# Shaping a nanobody against a Ferrimonas nickel transport protein

How do you grip a surface where greasy, polar and charged groups sit side by side? This site on a nickel transport protein from Ferrimonas is mostly β-strand, with isoleucine, tryptophan and methionine among glutamines and a glutamate, and with lysine and arginine in nearby loops. A binder has to cover the nonpolar parts without leaving buried polar groups unpartnered.

Target sequence: MITLKRFTVLASLALFSASALAHFPIMECWQSNDKVQCQAGWTDGGPAQNYPVTLYDYDDNQLAEQMTDAKSMVQFDKPDSDYYLLYDPSHETTIEVDGADVMLR

Starting nanobody: QVQLQESGGGLVQAGGSLRLSCAASGSISLIYYSGWYRQAPGKQRELVAAIYLAGFTSYANSVKGRFTISRDNAANTVYLQMNSLKPEDTAVYYCNVDDMDDSGEGEDYWGQGTQVTVSS

Folding the sequences together gives this model.
């Protein structure tokens, strides 16, 4: 009996060897005075240019949205309320940064 | 107000190595981008490697696997380790540093350049 199992095994191994670079969104944010700045990118390198980053309050109201610039930076006026930032460039993996975790400069 | 001092360029034979350094001094607040660019005669300046505040890196395809960018945040210094150098790596190399001041305004600084010459 000739089996087809050998073709299935070869296909599985090739997938992992061909695409080894991790490609996840990343973002860090910090606060200076009355501003919040974020820098967004990818774990496999490369800046996240011209991608939306969205500012929300804790009631999930969108307060602002800005596009990352050529150095992958966005800036917001810091809201008076509790807030979080959302970066979801692929709709597969979402980065959420809580305002409480934003580092003071 | 930030001054950049580049060092480590020079003449090297193909297959050799050099390490470029770019030390930032002056009124530094928060460096959020450091990069190395190069410009060969008659060509446009191109990005070689960059390192971001979060630590992720970017490389030109022509240097991947041969060049490594790294930084020493305590010394405000960015490095480019260049291995397996080829004649086509011959260029003036420029350091670029973006610093975010206390008001949240980004400032873009460039070094004067350092010559790298790779002989065949």
């Amino acid at each position: 009996m000739i089996t087809l199992k050998r073709f299935t095994v070869l296909a599985s191994l090739a997938l992992f060897s061909a695409s080894a670079l991790a490609h996840f969104p990343i973002m860090e944010c910090w606060q200076s005075n009355d501003k919040v700045q974020c820098q967004a990118g990818w774990t496999d390198g490369g800046p996240a240019q011209n991608y939306p980053v969205t500012l929300y309050d804790y009631d999930d109201n969108q307060l602002a949205e800005q596009m990352t610039d050529a150095k992958s930076m966005v800036q917001f006026d810091k809201p008076d309320s509790d807030y979080y930032l959302l970066y979801d460039p692929s709709h597969e993996t979402t980065i959420e940064v809580d305002g409480a975790d934003v580092m003071l400069r | 107000q930030v001054q950049l001092q580049e060092s480590g360029g020079g003449l090297v034979q193909a297959g050799g190595s050099l390490r470029l350094s770019c030390a930032a001094s002056g009124s530094i607040s928060l460096i959020y981008y450091s990069g190395w660019y190069r410009q060969a005669p008659g060509k446009q300046r191109e990005l070689v490697a960059a390192i971001y505040l979060a630590g992720f890196t970017s490389y030109a395809n022509s240097v991947k696997g041969r060049f490594t960018i790294s930084r020493d945040n305590a010394a405000n210094t960015v490095y480019l380790q260049m291995n397996s150098l080829k004649p086509e790596d011959t260029a003036v190399y420029y350091c670029n540093v973006d610093d975010m001041d206390d008001s949240g305004e980004g400032e873009d600084y460039w070094g004067q350049g350092t010559q790298v010459t790779v002989s065949s």

All structures and effects described here come from computational prediction, and none has been confirmed by experiment. Numbering is sequential along each chain rather than by an antibody scheme, and residues belong to the nanobody unless marked as the target's. Each variant is compared with the working design, meaning the best one so far.

## Tyr33Trp and Gly104His

Tyr33 in CDR1 rests against target Lys71, while Gly104 in CDR3 grazes target Ser32, Gln37 and Gln75. With both enlarged, the variant is expected to be a weaker binder and is dropped. It has no reliable modelled placement, so crowding at either position is only a guess.

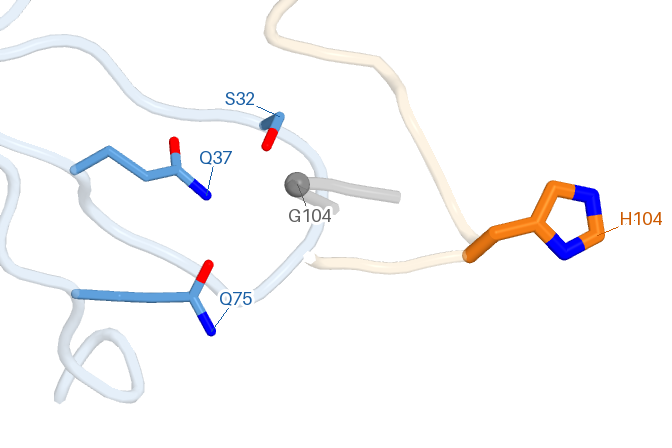
Gly104His overlaid on the earlier pose near target Ser32, Gln37 and Gln75, with the old residue gray, the new one orange and the target blue. Each close-up shows one of several predicted models, with close polar atoms joined by dashes; some don't hold up in repeat predictions, and the text doesn't count them.

## Asp102Phe and Ser103Thr

In CDR3, Asp102 has a backbone hydrogen bond with target Asn33, and Ser103 brushes target Asn33 and Lys35. The replacements are predicted to be tolerated, without gain, and are not kept. The hydrogen bond goes and both new residues merely skim the target, suggesting that this stretch contributes little.

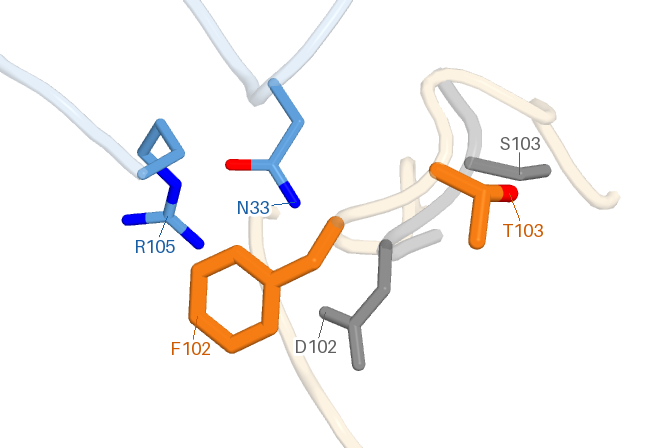
Asp102Phe and Ser103Thr with target Asn33 and Arg105.

## Asn96Tyr and Gly104His

Asn96 in CDR3 hydrogen-bonds to target Lys71, and Gly104 lies at the edge of target Ser32, Gln37 and Gln75. This pair is predicted to be damaging and is discarded. No dependable complex emerges. Both variants containing His104 fare badly, which hints at limited room there, but neither tests it alone.

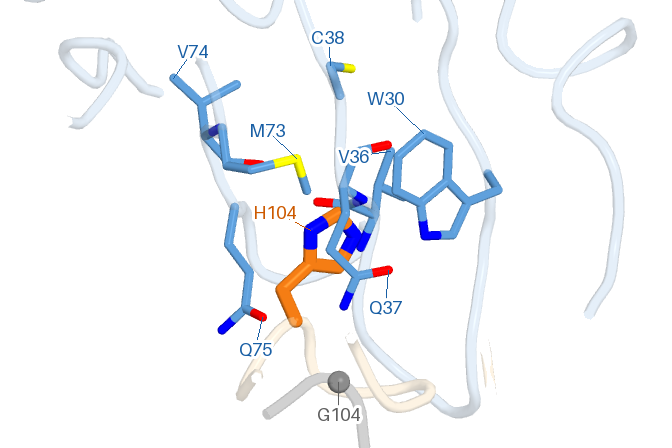
Gly104His overlaid on the earlier pose among target Trp30, Val36, Gln37, Cys38, Met73, Val74 and Gln75.

## Ser103Glu

This replacement puts a negative charge where Ser103 lightly meets target Asn33 and Lys35. It is predicted to be neutral, so serine stays. Glu103 finds no lasting partner despite the nearby lysine, probably remaining in solvent.

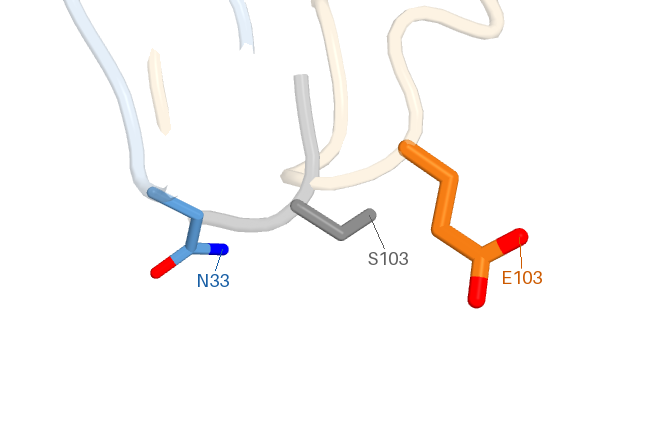
Ser103Glu beside target Asn33.

## Ala54Pro

Ala54 in CDR2 sits against target Glu28. With proline there, the nanobody is expected to be a much stronger binder, and it becomes the working design.

Pro54 keeps that contact and also reaches target Ile26 and Gln39. Its ring probably covers more of the strand surface, and its restricted backbone may steady CDR2. Elsewhere, Gly104 gains a backbone hydrogen bond with target Gln37, while those from Thr57 to target Gly46 and from Asp102 to target Asn33 disappear. Those two bonds seem dispensable.

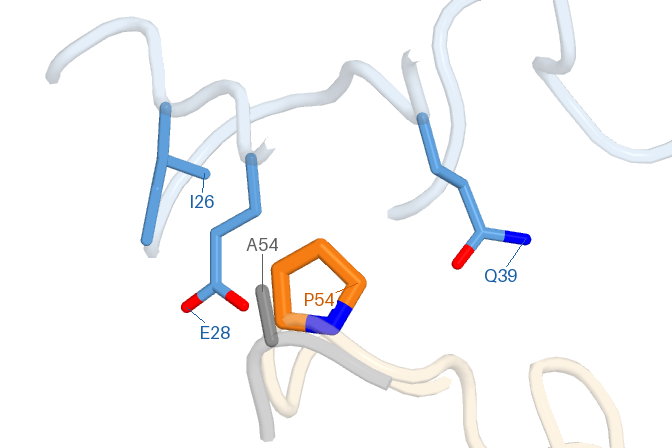
Ala54Pro with target Ile26, Glu28 and Gln39.

## Tyr52His and Leu53Thr

In CDR2, Tyr52 lies against target Gln39, Pro47 and Lys71. Leu53 contacts target Trp30 and has a backbone hydrogen bond with target Gln39. Replacing both is predicted to be severely damaging, so the working design stands. The variant cannot be placed with confidence. Smaller, more polar side chains plausibly give up nonpolar packing, though their separate effects are unknown.

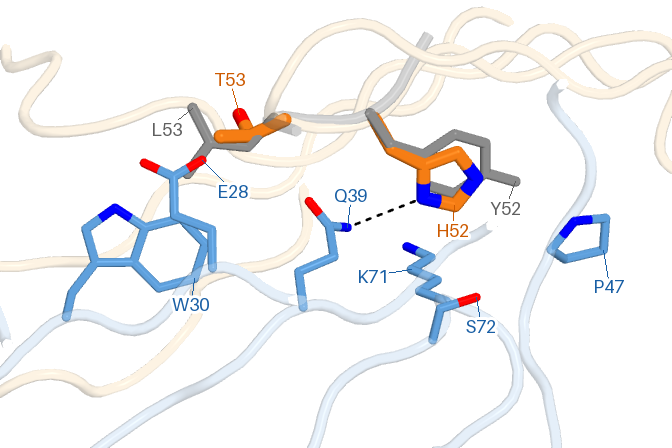
Tyr52His and Leu53Thr with target Glu28, Trp30, Gln39, Pro47, Lys71 and Ser72.

## Leu30Met and Asp102Glu

Leu30 in CDR1 leans on target Trp30 and Arg105, and Asp102 now only grazes target Ser32 and Asn33. A stronger binder is expected from this pair, and both replacements are carried forward.

Met30 has the same partners as leucine, Glu102 adds a faint contact with target Arg105, and Tyr32 loses its contact with target Trp30. Flexible methionine may fit its neighbours better, or the longer acid may feel the arginine's charge. Either could account for the gain.

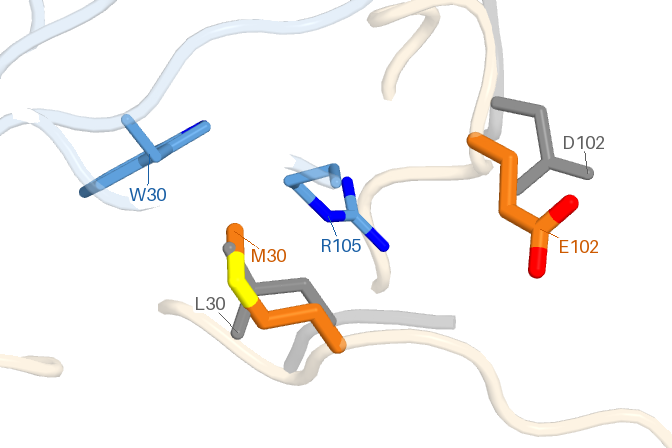
Leu30Met and Asp102Glu with target Trp30 and Arg105.

## Tyr52Phe and Met100Leu

Tyr52 touches target Gln39, Pro47 and Lys71, while Met100 in CDR3 rests on target Gln37 and makes a backbone hydrogen bond with target Arg105. The changes are predicted to be tolerated but bring no benefit, and neither is adopted here. Both new residues keep the old contacts, as might be expected of conservative replacements, although Asp108 loses a salt bridge with target Lys71.

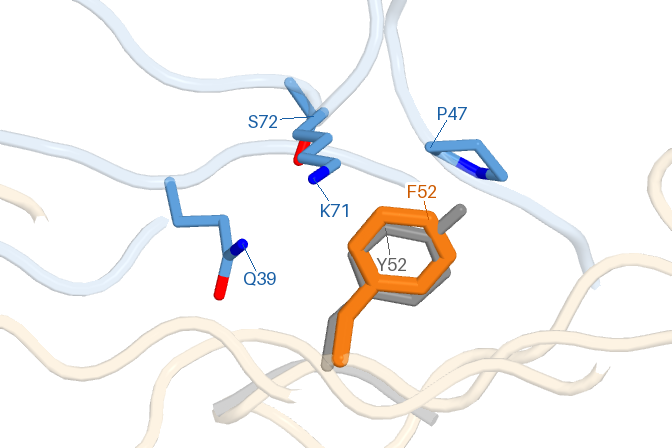
Tyr52Phe with target Gln39, Pro47, Lys71 and Ser72.

## Tyr52Phe and Asp101Ala

The same ring change beside target Gln39, Pro47 and Lys71 now accompanies a replacement of Asp101, a CDR3 residue with a backbone hydrogen bond to target Arg105. This variant is expected to be a weaker binder and is set aside.

Contacts at both positions persist, so they do not explain the result. Since Phe52 is tolerated alongside Leu100, suspicion falls on the loss of a negative charge near the arginine.

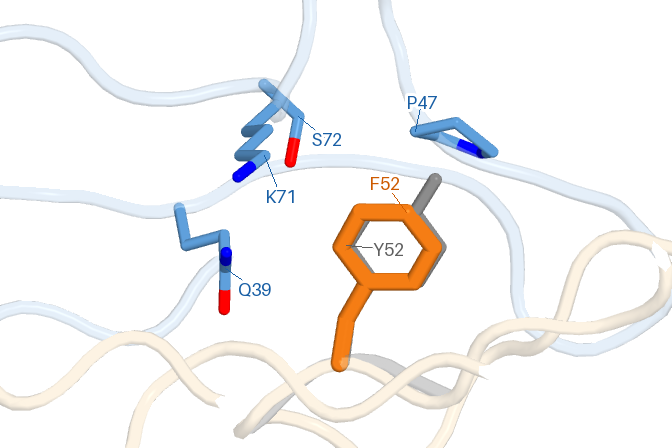
Tyr52Phe among target Gln39, Pro47, Lys71 and Ser72.

## Tyr52Arg and Phe56Trp

Tyr52 adjoins target Gln39, Pro47 and Lys71, and Phe56 in CDR2 covers target Ile26, Ala40, Gly41, Gly46, Pro47 and Ser72. The prediction is a far weaker binder, which is rejected. Its binding position is unresolved. Arginine could be repelled by the target's lysine, and tryptophan could be too large for the patch that phenylalanine occupies.

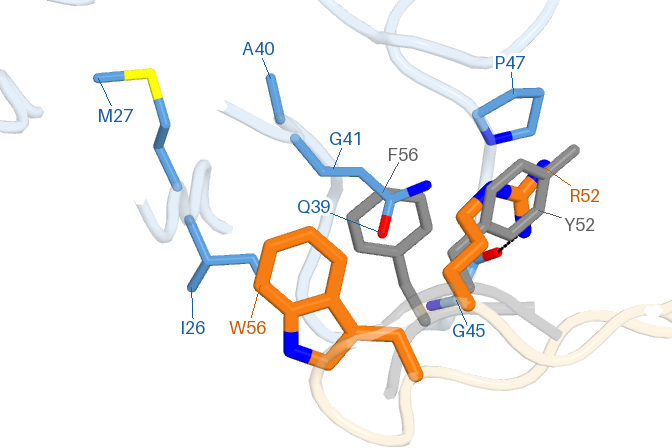
Phe56Trp and Tyr52Arg with target Ile26, Met27, Gln39, Ala40, Gly41, Gly45 and Pro47.

## Ser29Asp and Asp98Gly

Ser29 in CDR1 hydrogen-bonds to target Arg105, and Asp98 in CDR3 lies against target Lys71 in a salt bridge. Together the replacements are predicted to be damaging and are not retained.

Asp29 scarcely reaches the arginine, and Gly98 has no persistent contact. Losing either polar interaction could be responsible. Placing an acid near an arginine evidently does not guarantee a salt bridge.

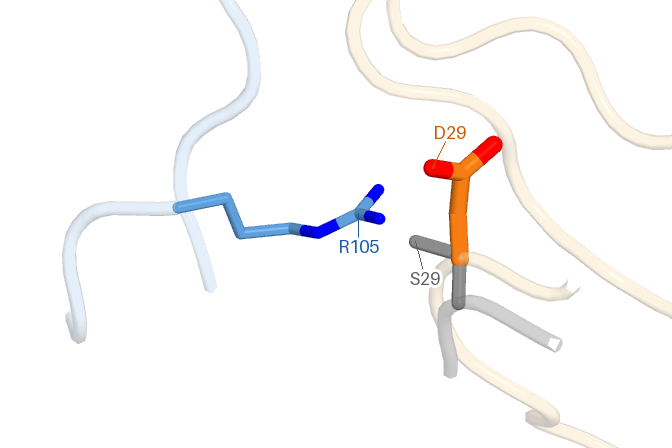
Ser29Asp beside target Arg105.

## Tyr33Glu

Here an acid replaces the ring that rests against target Lys71. The change is predicted to be highly damaging, and tyrosine stays. No trustworthy placement results. Lysine carries its charge on a long hydrocarbon chain, so a likely reading is that position 33 needs to pack against it in a way glutamate cannot.

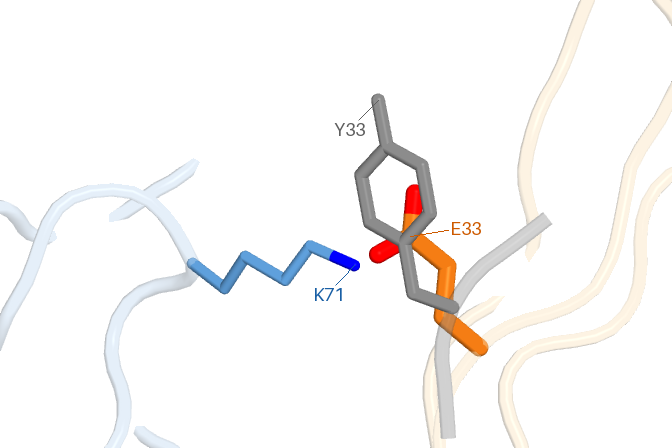
Tyr33Glu beside target Lys71.

## Met100Gln and Glu102Trp

Met100 contacts target Gln37 and bonds through the backbone with target Arg105, while Glu102 skims target Ser32, Asn33 and Arg105. The variant is expected to be a weaker binder and goes no further.

Gln100 hydrogen-bonds to target Gln37. Trp102 spreads over target Trp30, Gln31, Ser32, Lys35, Val36 and Gln37, with a backbone hydrogen bond to target Gln75. However, positions 100 and 101 lose their backbone bonds to target Arg105, and Asp101 replaces Gly104 in bonding to target Gln37. The loop appears to rearrange at a cost that the added contacts do not repay.

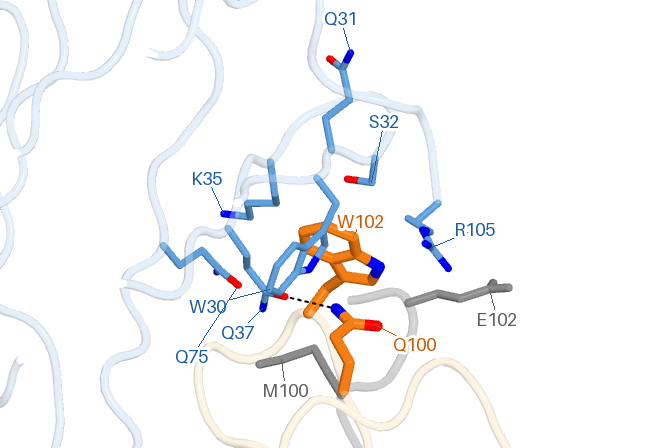
Glu102Trp and Met100Gln, with the old binder overlaid on the new pose, near target Trp30, Gln31, Ser32, Lys35, Gln37, Gln75 and Arg105.

## Asn96Gln and Glu102Tyr

Asn96 is in marginal contact with target Lys71 here, as Glu102 is with target Ser32, Asn33 and Arg105. A much weaker binder is expected, so neither replacement is kept.

Gln96 still only grazes the lysine, and Tyr102 settles against the arginine. Thr57 regains its backbone bond with target Gly46, while Asp108 loses its salt bridge with target Lys71. These shifts do not readily explain so large a drop, especially as the same bridge is lost in a tolerated variant.

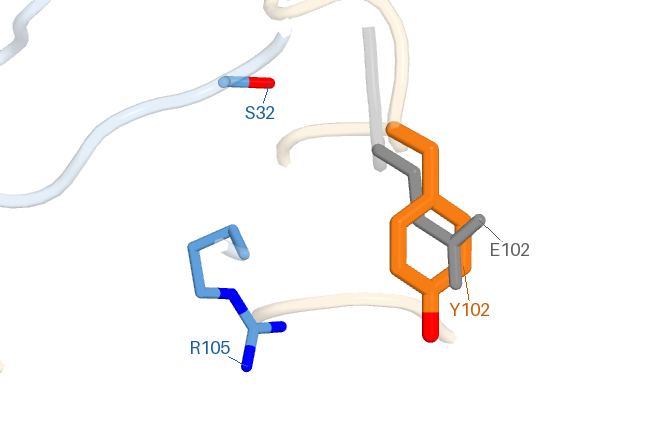
Glu102Tyr with target Ser32 and Arg105.

## Tyr32Leu

Tyr32 in CDR1 lies on target Met73 and has a backbone hydrogen bond with target Gln39. Leucine is predicted to be very damaging and is rejected. The modelled complex is too uncertain to show new contacts. Aromatic rings often pair well with methionine, and a shorter, branched side chain may be unable to reproduce that fit.

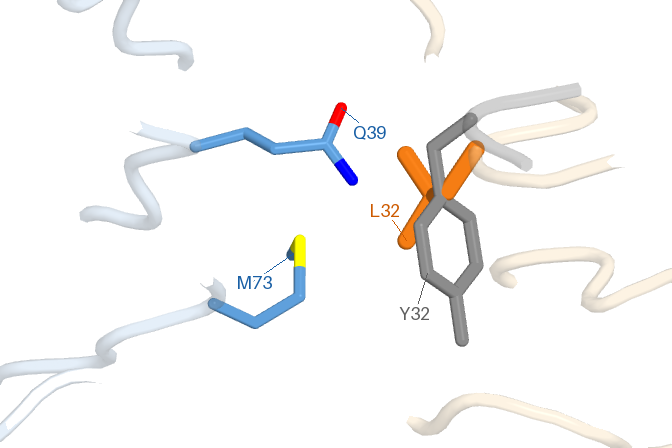
Tyr32Leu with target Gln39 and Met73.

## Tyr33Glu and Glu102Tyr

Tyr33 contacts target Lys71, and Glu102 brushes target Ser32, Asn33 and Arg105. Exchanging their identities is expected to give a far weaker binder, leaving the working design unchanged. There is no convincing bound arrangement. Tyr33Glu does comparable harm alone, so this says little about Tyr102.

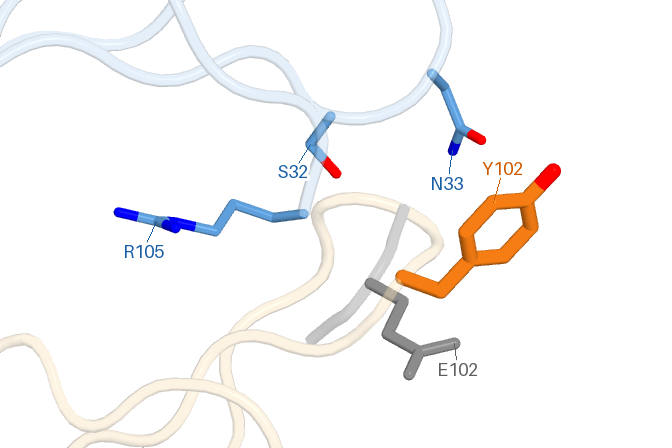
Glu102Tyr near target Ser32, Asn33 and Arg105.

## Met30Gly and Tyr33Phe

Met30 sits against target Trp30 and Arg105, and Tyr33 against target Lys71. This CDR1 pair is predicted to be strongly damaging and is dropped. The nanobody has no well-defined position on the target. Glycine removes a packing side chain and loosens the backbone, making it the likelier cause, though the variant does not isolate it.

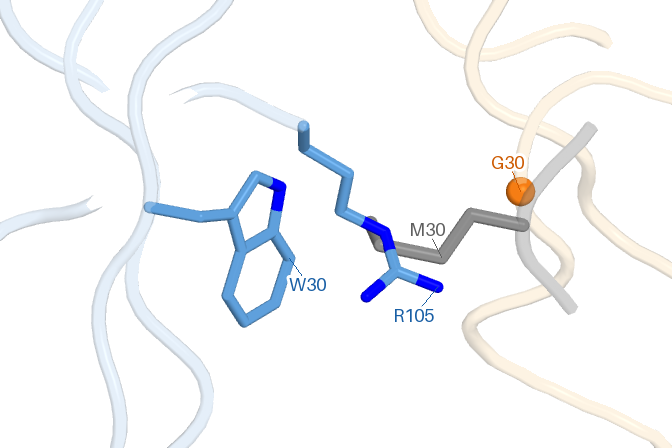
Met30Gly with target Trp30 and Arg105.

## Ser58Gln and Met100Leu

Ser58 in CDR2 touches target Pro47, while Met100 meets target Gln37 and has its backbone bond with target Arg105. The combination is predicted to be advantageous, and both replacements enter the working design.

The partners are unchanged, so the contacts offer no clear explanation. Leu100 brings no gain when paired with Phe52, which hints that the longer Gln58 fits the proline better, but the credit cannot be firmly assigned.

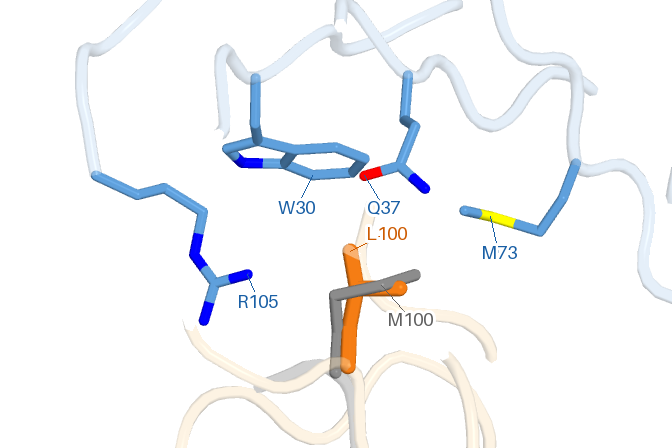
Met100Leu with target Trp30, Gln37, Met73 and Arg105.

## Tyr33Phe and Asp108Asn

Tyr33 still rests on target Lys71, whereas Asp108 in CDR3 has no stable target contact in the current working design. This variant is expected to be a stronger binder and is adopted.

Phe33 keeps the lysine contact, and Asn108 has no lasting partner. Tyr32 gains packing against target Gln39. Around target Lys71, Asn96 loses its hydrogen bond and Asp98 loses packing but retains its salt bridge. Removing a hydroxyl or an unpaired charge might make the surface easier to bury. The result also supports Gly30 as the main problem in the earlier Phe33 variant.

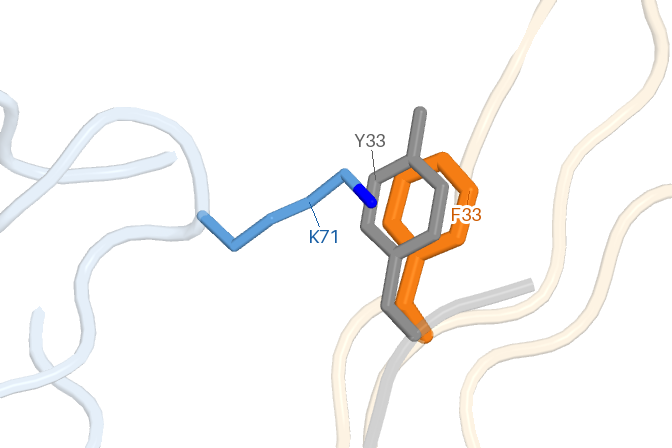
Tyr33Phe beside target Lys71.

## The resulting design

The best design overall carries Leu30Met, Tyr33Phe, Ala54Pro, Ser58Gln, Met100Leu, Asp102Glu and Asp108Asn. It is expected to be a much stronger binder than the starting nanobody, and its interface is predicted with confidence.

Final nanobody: QVQLQESGGGLVQAGGSLRLSCAASGSISMIYFSGWYRQAPGKQRELVAAIYLPGFTQYANSVKGRFTISRDNAANTVYLQMNSLKPEDTAVYYCNVDDLDESGEGENYWGQGTQVTVSS

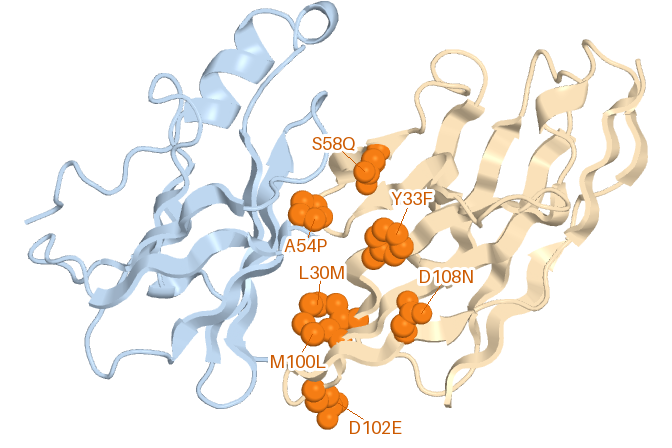
The final complex, with the target pale blue, the binder pale orange and the side chains that differ from the start as orange spheres.

## What this target wants from a binder

The predictions favor a ring-rich, largely nonpolar CDR2. Proline at 54, against target Ile26, Glu28 and Gln39, is the only replacement with a benefit shown on its own. Around it, the favored design has a six-membered aromatic ring at 52, leucine at 53 on target Trp30, phenylalanine at 56 over target Ile26, Ala40 and Gly41, and glutamine at 58 beside target Pro47.

In CDR1, they favor tyrosine at 32 on target Met73, phenylalanine or tyrosine at 33 on target Lys71, and a nonpolar chain such as methionine at 30 against target Trp30 and Arg105. Polar contacts complete the modelled interface: Asp98 pairs with target Lys71, while Ser29 and backbone bonds at Leu100 and Asp101 hold target Arg105. Glycine appears to suit 104, and position 103 seems permissive.

The clearest things to avoid are an acid at 33 and leucine at 32. Evidence from paired replacements also argues against histidine or arginine at 52, glycine at 30 or 98, alanine at 101, and extra bulk at 33, 56, 96 or 104. No variant with an aromatic residue at 102 improves predicted binding, even when it touches much more of the target.